# Side-chain replacements in a minibinder against a Rhodobacterales DUF192 domain-containing protein

The starting design was an 83-residue minibinder that set an edge of its β-sheet and its first helix against a DUF192 domain-containing protein from Rhodobacterales. All structures and binding outcomes described here were predicted by computation, and none was measured.

Target sequence: MNILGRKIRRRWFAASALIAAGVIWAASSAFSNEIVRIKTENGIRTITVEVADEFEEQRIGLMHRTALPDQSGMIFTYPTPVSTAFWMKNTLIPLDMIWISETGRIVGITANARPLSLTPRPSPSPVIAVLEISGGASEELGIQVGDLVVEIPGVELPTN

Starting design: MSEEVDRYYRRFKRLFDELIEVLMEEEVDEEEMKEVLKELVETGKKLKELDPEITLEYRPYDGGFFVQLTVPSKGLTFILFYQ

The predicted pose of the binder on its target:
């Protein structure tokens, strides 16, 4: 009586079909996260982002999130430069808001926006995108006002 | 842009900034917010009537609003969520 043979045999019954379906579903839903690339004094920083380019995505933003992975965030993009203001309603973690002009220059950083604050934080000037990352991460990564963002999903930036 | 469109555009900008300032107060004066918002939306509707390329979207939400004015001749959009 050999216990070893009862287990598996070489016939993975249905296993290949179920695995294939599961793998396809998981691969299809893995994530379509995009990236933002920022040129800093100390090199290029790559931030993995969820893209908010539609009304409902932008309205919700990072509400209800309890954490962000390292070097991750949300990029809010617009088809034309916008004057706007952001707030922290229903936002449970501190965030840095990085305000990006239509040329890709960082025109402002709202650092460590307080969780749940209802105070609107206005854009310092018209912006084509806003990058939200964990509070304190802009300083940790050496991201500063005046730095050039060289890649934003769905946004064409001037060539430099 | 015509002189009349320019006047209403400048008024819209002032009202937009005023609305943000009202919302930045430690305790928001709800009557002041509603009055400024009403004037902002009315000004945006006038701009849309005067310039067919201007678009305005306004949606009230539970205790808040969304407003967006797109002004192609200026290459600029005004957007505010408050909820």
């Amino acid at each position: 009586m050999n216990i070893l043979g009862r287990k598996i045999r070489r016939r993975w019954f249905a296993a290949s079909a179920l695995i294939a379906a599961g793998v396809i579903w998981a691969a299809s839903s893995a994530f379509s996260n995009e990236i933002v690339r920022i040129k800093t004094e100390n090199g290029i920083r790559t931030i993995t982002v969820e893209v908010a380019d539609e009304f409902e995505e932008q309205r919700i933003g990072l509400m209800h999130r309890t954490a962000l992975p390292d070097q991750s965030g949300m990029i809010f993009t617009y088809p034309t430069p916008v004057s706007t203001a952001f707030w922290m309603k229903n936002t449970l973690i501190p965030l840095d808001m990085i305000w990006i002009s239509e040329t890709g220059r960082i025109v402002g950083i709202t650092a460590n926006a307080r969780p749940l604050s209802l105070t609107p934080r206005p854009s310092p000037s018209p912006v084509i995108a806003v990058l939200e990352i964990s509070g304190g991460a802009s300083e940790e990564l050496g991201i500063q006002v005046g730095d050039l963002v060289v890649e934003i999903p769905g946004v064409e930036l001037p060539t430099n | 842009m015509s002189e009349e469109v320019d006047r209403y555009y400048r008024r819209f900008k002032r009202l937009f900034d005023e609305l943000i300032e009202v919302l930045m107060e430690e305790e928001v004066d709800e009557e002041e917010m509603k009055e400024v918002l009403k004037e902002l939306v009315e000004t945006g509707k006038k701009l849309k009537e005067l310039d067919p390329e201007i678009t305005l979207e306004y949606r009230p939400y539970d205790g808040g609003f969304f407003v967006q004015l797109t002004v192609p001749s200026k290459g600029l959009t005004f957007i505010l969520f408050y909820q």

Binder strand 3 ran along a target loop, with backbone hydrogen bonds from T77 to target P81 and S83, and from I79 to target S83 and T84. Near the binder's C-terminus, F81 met target R59, Y82 and Q83 lay against target W87, and Q83 made a backbone hydrogen bond to target K89. On helix 1, binder F16, I20, L23 and M24 covered target S83, A85, T119, P120 and P122. Binder R59 and F66, on strands 1 and 2, rested on F55 in a target helix. This design was the first lead.

1. The first candidate combined T77V and F81W on strand 3. Besides its backbone pairing, T77 had hydrogen-bonded to target T80 and touched target V82, while F81 had leaned on target R59. Computationally, the binder carrying both replacements bound very unfavorably compared with the current lead. It could not be placed reliably on the target, so its contacts were unknown. Valine has threonine's shape without its hydroxyl, and tryptophan needs more room than phenylalanine, so a lost hydrogen bond, crowding or both may have been responsible.

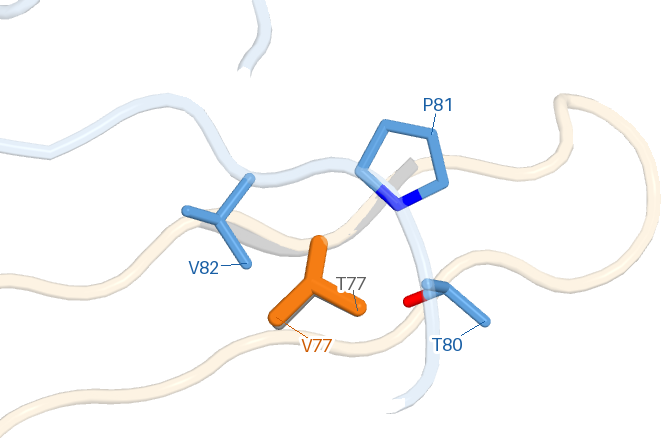
T77V laid onto the earlier design's pose, with the old side chain in gray, the new one in orange, and target T80, P81 and V82 in blue. The close-ups each come from a single predicted structure, whose polar contacts are dashed; the text counts only contacts that most of the models share.

2. L80M and F81L changed neighbors on strand 3, where L80 had only grazed target A85 and F81 had rested against target R59. The predicted affinity of this variant, set against the current lead, came out behind. M80 found no lasting contact, and L81 still met target R59. Leucine may be a poorer partner for arginine than a flat aromatic ring, although the flexible methionine could also have borne the cost.

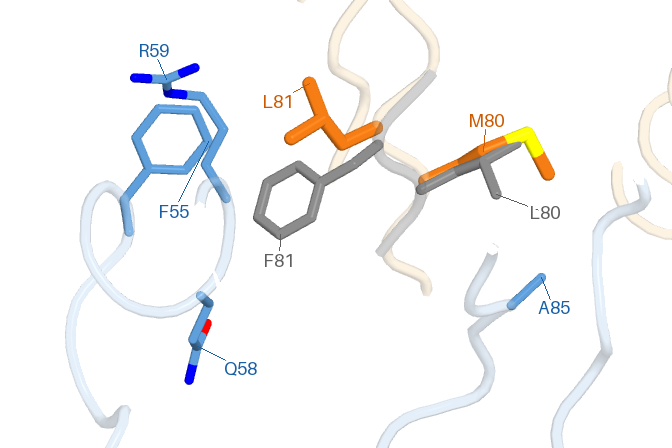
F81L and L80M, with target F55, Q58, R59 and A85.

3. T77V was next paired with Y82F, also on strand 3. T77 had supplied the hydrogen bond to target T80, and Y82 had lain against target W87. With these replacements, the modelled affinity for the target fell sharply, and no dependable bound arrangement emerged. Each change removed a hydroxyl. That both candidates containing T77V lost so much cast suspicion on the valine, though it was not tested alone.

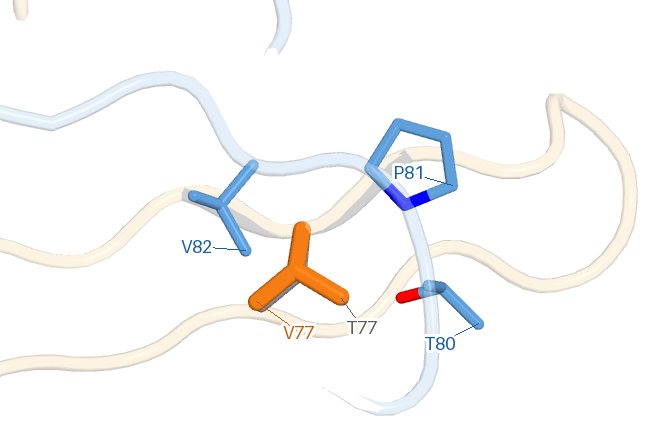
T77V superimposed on the earlier design's pose, beside target T80, P81 and V82.

4. T77S alone shortened the threonine that had bonded to target T80 and touched target V82. Predicted binding held, and the starting design remained the current lead. S77 gave up the contact with target V82 but kept the bond to target T80 and the backbone pairing with target P81 and S83. Read alongside the valine candidates, this suggested that the hydroxyl mattered more than the methyl group.

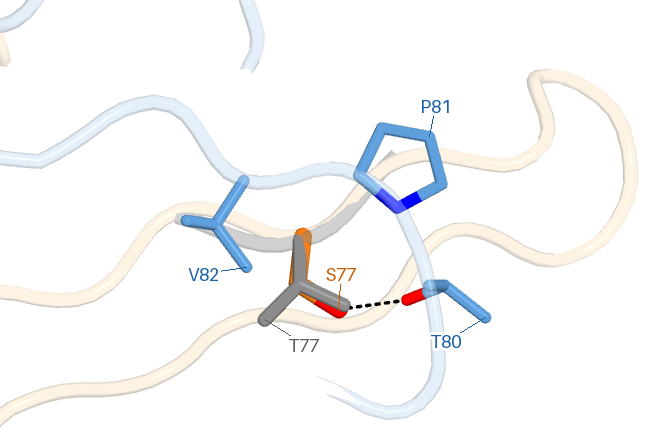
T77S, with target T80, P81 and V82.

5. Q83K altered the binder's last residue, which had touched target W87 and formed a backbone hydrogen bond to target K89. Computationally, this candidate bound comparably to the current lead, and it was not adopted. K83 preserved both interactions. A backbone bond asks little of the side chain, and lysine's methylene groups could presumably lie against tryptophan much as glutamine's had.

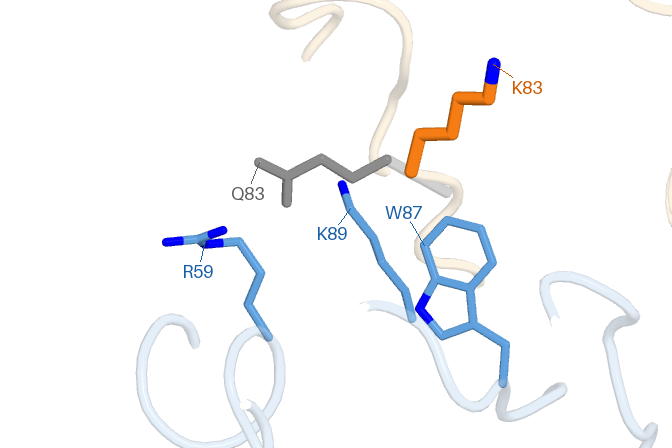
Q83K, with target R59, W87 and K89.

6. L23I replaced the helix 1 leucine that sat against target P120. The variant's computed affinity came out behind that of the current lead. I23 still reached target P120, so the contacts did not explain the loss. Isoleucine branches closer to the backbone and favors helices less than leucine, which may have impaired the local fit.

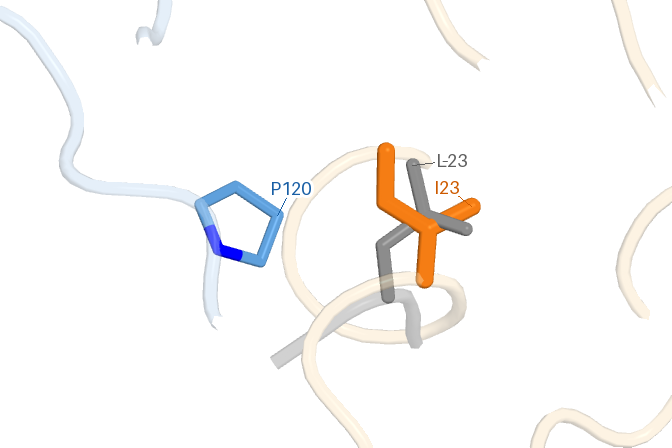
L23I, with target P120.

7. R10E and Q83D introduced two acidic residues. R10, on helix 1, had made no persistent contact with the target, while Q83 had engaged target W87 and K89. With this pair, the predicted affinity rose, and the candidate became the current lead. D83 retained the glutamine's interactions and added a salt bridge to target K89, while E10 stayed out of the interface. The new charge pair plausibly helped, but its contribution could not be separated from an effect of R10E on the helix or on overall charge.

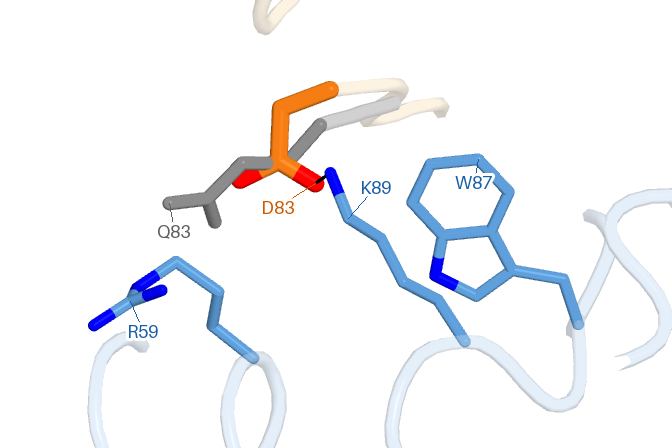
Q83D, with target R59, W87 and K89.

8. I79L changed the middle of strand 3, where I79 had nestled against target Y78 and V82. Modelled binding held, and the current lead kept its isoleucine. L79 maintained the contact with target Y78 and the backbone bonds to target S83 and T84, but no longer reached target V82. Binder F81 meanwhile picked up target F55. The loss and the gain may have offset each other, with the backbone bonds holding the strand in place.

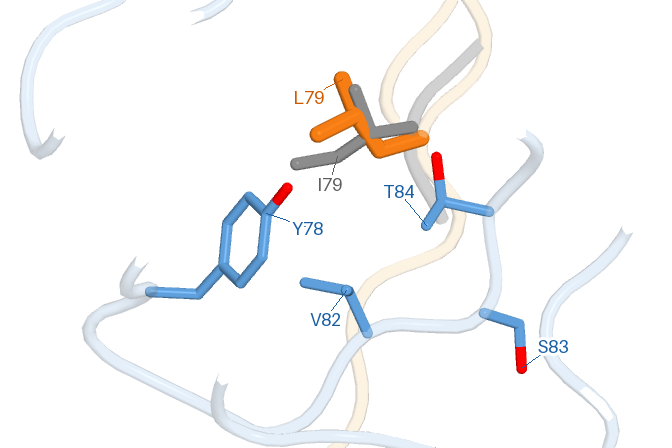
I79L, with target Y78, V82, S83 and T84.

9. I20F was combined with D83N. In the current lead, I20 on helix 1 touched target P122, and D83 met target W87 and formed both the salt bridge and the backbone bond to target K89. Computationally, this binder bound far less favorably than the current lead, and its position on the target was too uncertain to assign contacts. The phenyl ring may have been too large for the space beside the proline, and asparagine lacked the charge for a salt bridge. Neither effect was isolated.

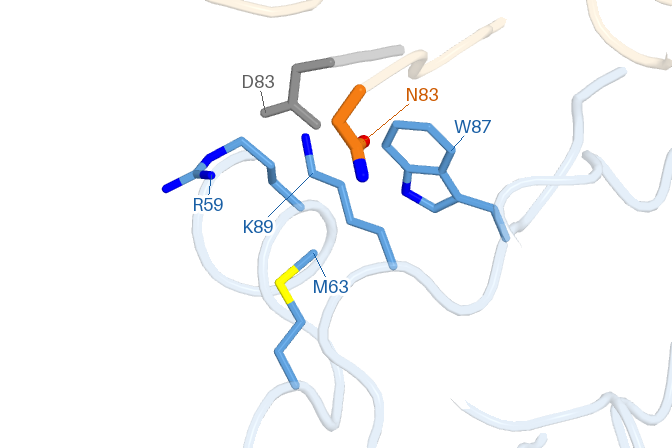
D83N laid onto the earlier design's pose, with target R59, M63, W87 and K89.

10. T77S and Y82F were made together, at the threonine that met target T80 and V82 and the tyrosine beside target W87. Set against the current lead, the variant's predicted affinity came out behind. S77 kept its hydrogen bonds but lost target V82, and F82 stayed on target W87, which binder D83 ceased to touch. Because T77S alone had been neutral, removal of the tyrosine hydroxyl was the likelier cause, although that earlier comparison had used a different lead.

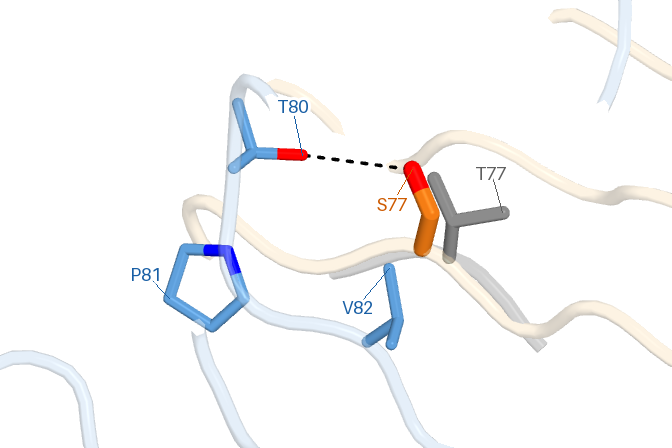
T77S, shown beside target T80, P81 and V82.

11. M24K placed a charged residue on helix 1, where methionine had lain across target T119, P120 and P122. With M24K, the computed affinity rose, and the replacement joined R10E and Q83D in the current lead. K24 touched target P120 and P122 and formed no new polar bond, so the contacts left the gain unexplained. Lysine may suit a partly exposed site, laying its hydrocarbon stem on the proline rings while its amino group remains in water.

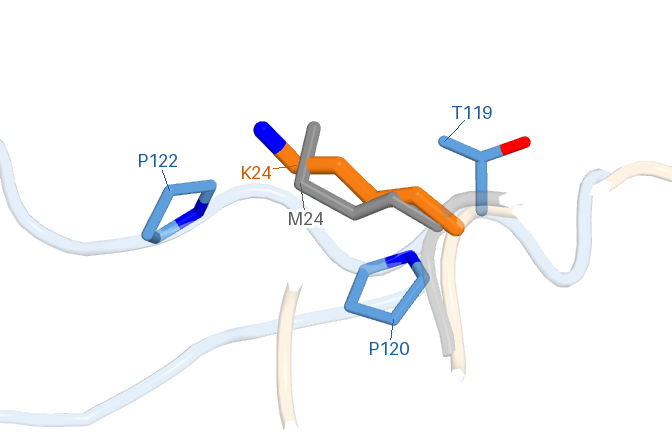
M24K, with target T119, P120 and P122.

12. L76W and D83E enlarged residues at opposite ends of the binder's last segment. L76 had fitted among target P81, V82 and P126, and D83 had paired with target K89. Predicted binding worsened greatly, and the binder shifted on the target. W76 hydrogen-bonded to target S83 and still touched target P126, but had left target P81 and V82. E83 kept the backbone bond to target K89 while its salt bridge moved to target R59. The indole may have been too bulky for the leucine's niche, though the longer acid could also have encouraged the shift.

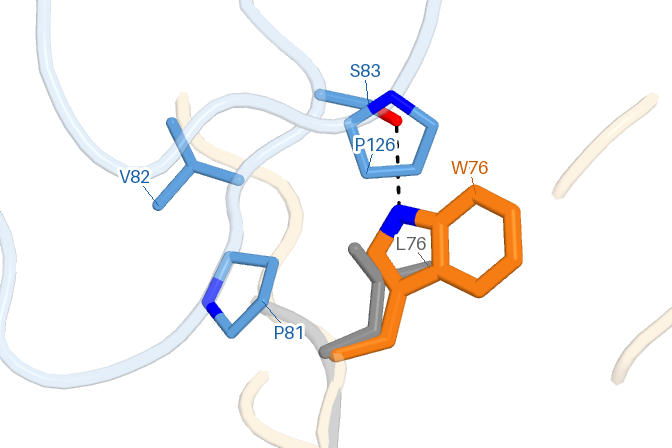
L76W, with the old binder laid onto the new pose and target P81, V82, S83 and P126 drawn.

13. R59E on strand 1 accompanied F78Y on strand 3. In the current lead, binder R59 only brushed target F55, and F78 rested on target S83. Computationally, the candidate bound unfavorably compared with that lead. E59 made no sustained contact, and Y78 stayed on target S83 without gaining a hydrogen bond. Either the charge reversal or an unpartnered hydroxyl at the interface might have accounted for the decline.

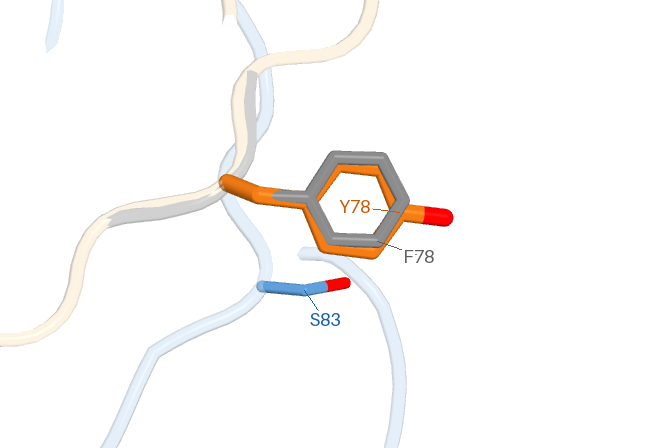
F78Y beside target S83, with the old binder laid onto the new pose.

14. F16M and R59K replaced the helix 1 ring that lay against target S83 and the binder arginine that skimmed target F55. The modelled affinity of this variant came out far behind the current lead's. M16 scarcely reached target S83, and K59 had no stable target partner. Both changes exchanged a flat group for a flexible chain, which probably weakened packing, but the loss could not be apportioned between them.

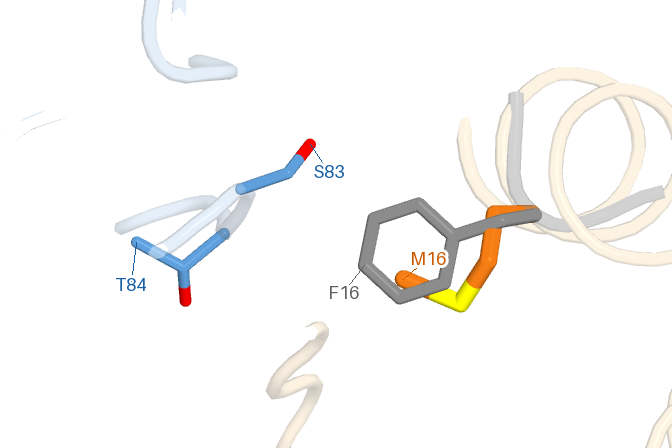
F16M, with target S83 and T84.

15. F66Y was combined with D83V. F66, on strand 2, had contacted target F55, and D83 had held target K89 through a salt bridge and a backbone bond. Predicted binding improved, and both replacements were carried forward. Y66 remained on target F55, while V83 gave up the salt bridge, kept the backbone bond and settled against target R59. Elsewhere, binder R59 closed onto target F55, binder F81 gained target Q58, and binder K24 lost target P120. Closer packing along the target helix may have outweighed the lost charge pair, although neither replacement could be credited alone.

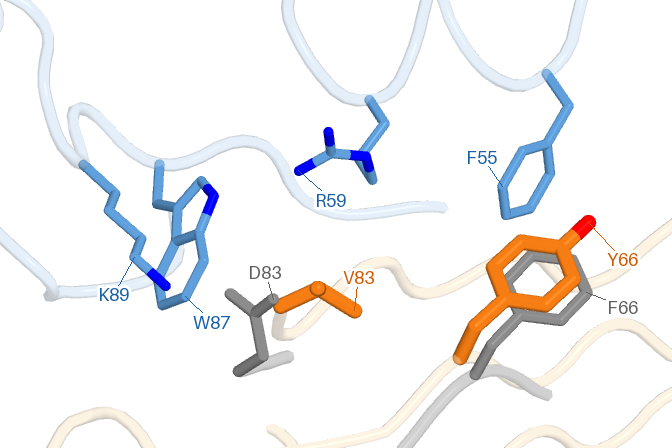
D83V and F66Y, with target F55, R59, W87 and K89.

Candidate 15 was the best design overall. It differed from the start by R10E, M24K, F66Y and Q83V, was predicted to bind far better, and had a confidently modelled interface.

Final design: MSEEVDRYYERFKRLFDELIEVLKEEEVDEEEMKEVLKELVETGKKLKELDPEITLEYRPYDGGFYVQLTVPSKGLTFILFYV

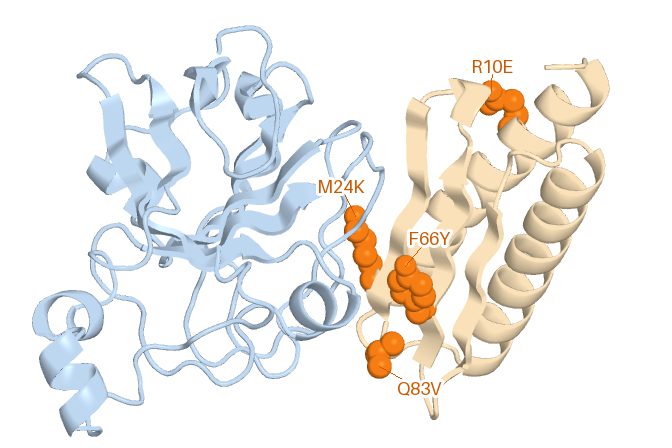
The final complex, with the target in pale blue, the binder in pale orange and the side chains that differ from the start as orange spheres.

Overall, the predictions favored a binder whose strand 3 paired with the backbone of target P81 to T84. Binder position 77 appeared to need a small hydroxyl-bearing side chain for target T80. Around it, the favored residues were leucine at 76 against target P81, V82 and P126, phenylalanine at 78, and isoleucine or leucine at 79 against target Y78. Further along, the best design kept binder F81 on target F55, Q58 and R59, and binder Y82 on target W87. Binder position 83 was more permissive, keeping its backbone bond to target K89 with varied side chains. A salt bridge there was dispensable when valine came together with binder Y66, which faced target F55.

On helix 1, the predictions favored binder F16 against target S83, with I20, L23 and K24 covering target A85 and the proline-rich loop from target T119 to P122. They argued directly against isoleucine at binder position 23. The other changes to avoid were seen only in pairs and were therefore less certain: removing the hydroxyl at 77 or 82, introducing larger rings at 20, 76 or 81, giving up the ring at 16 or 81, replacing binder R59, and making F78Y or L80M.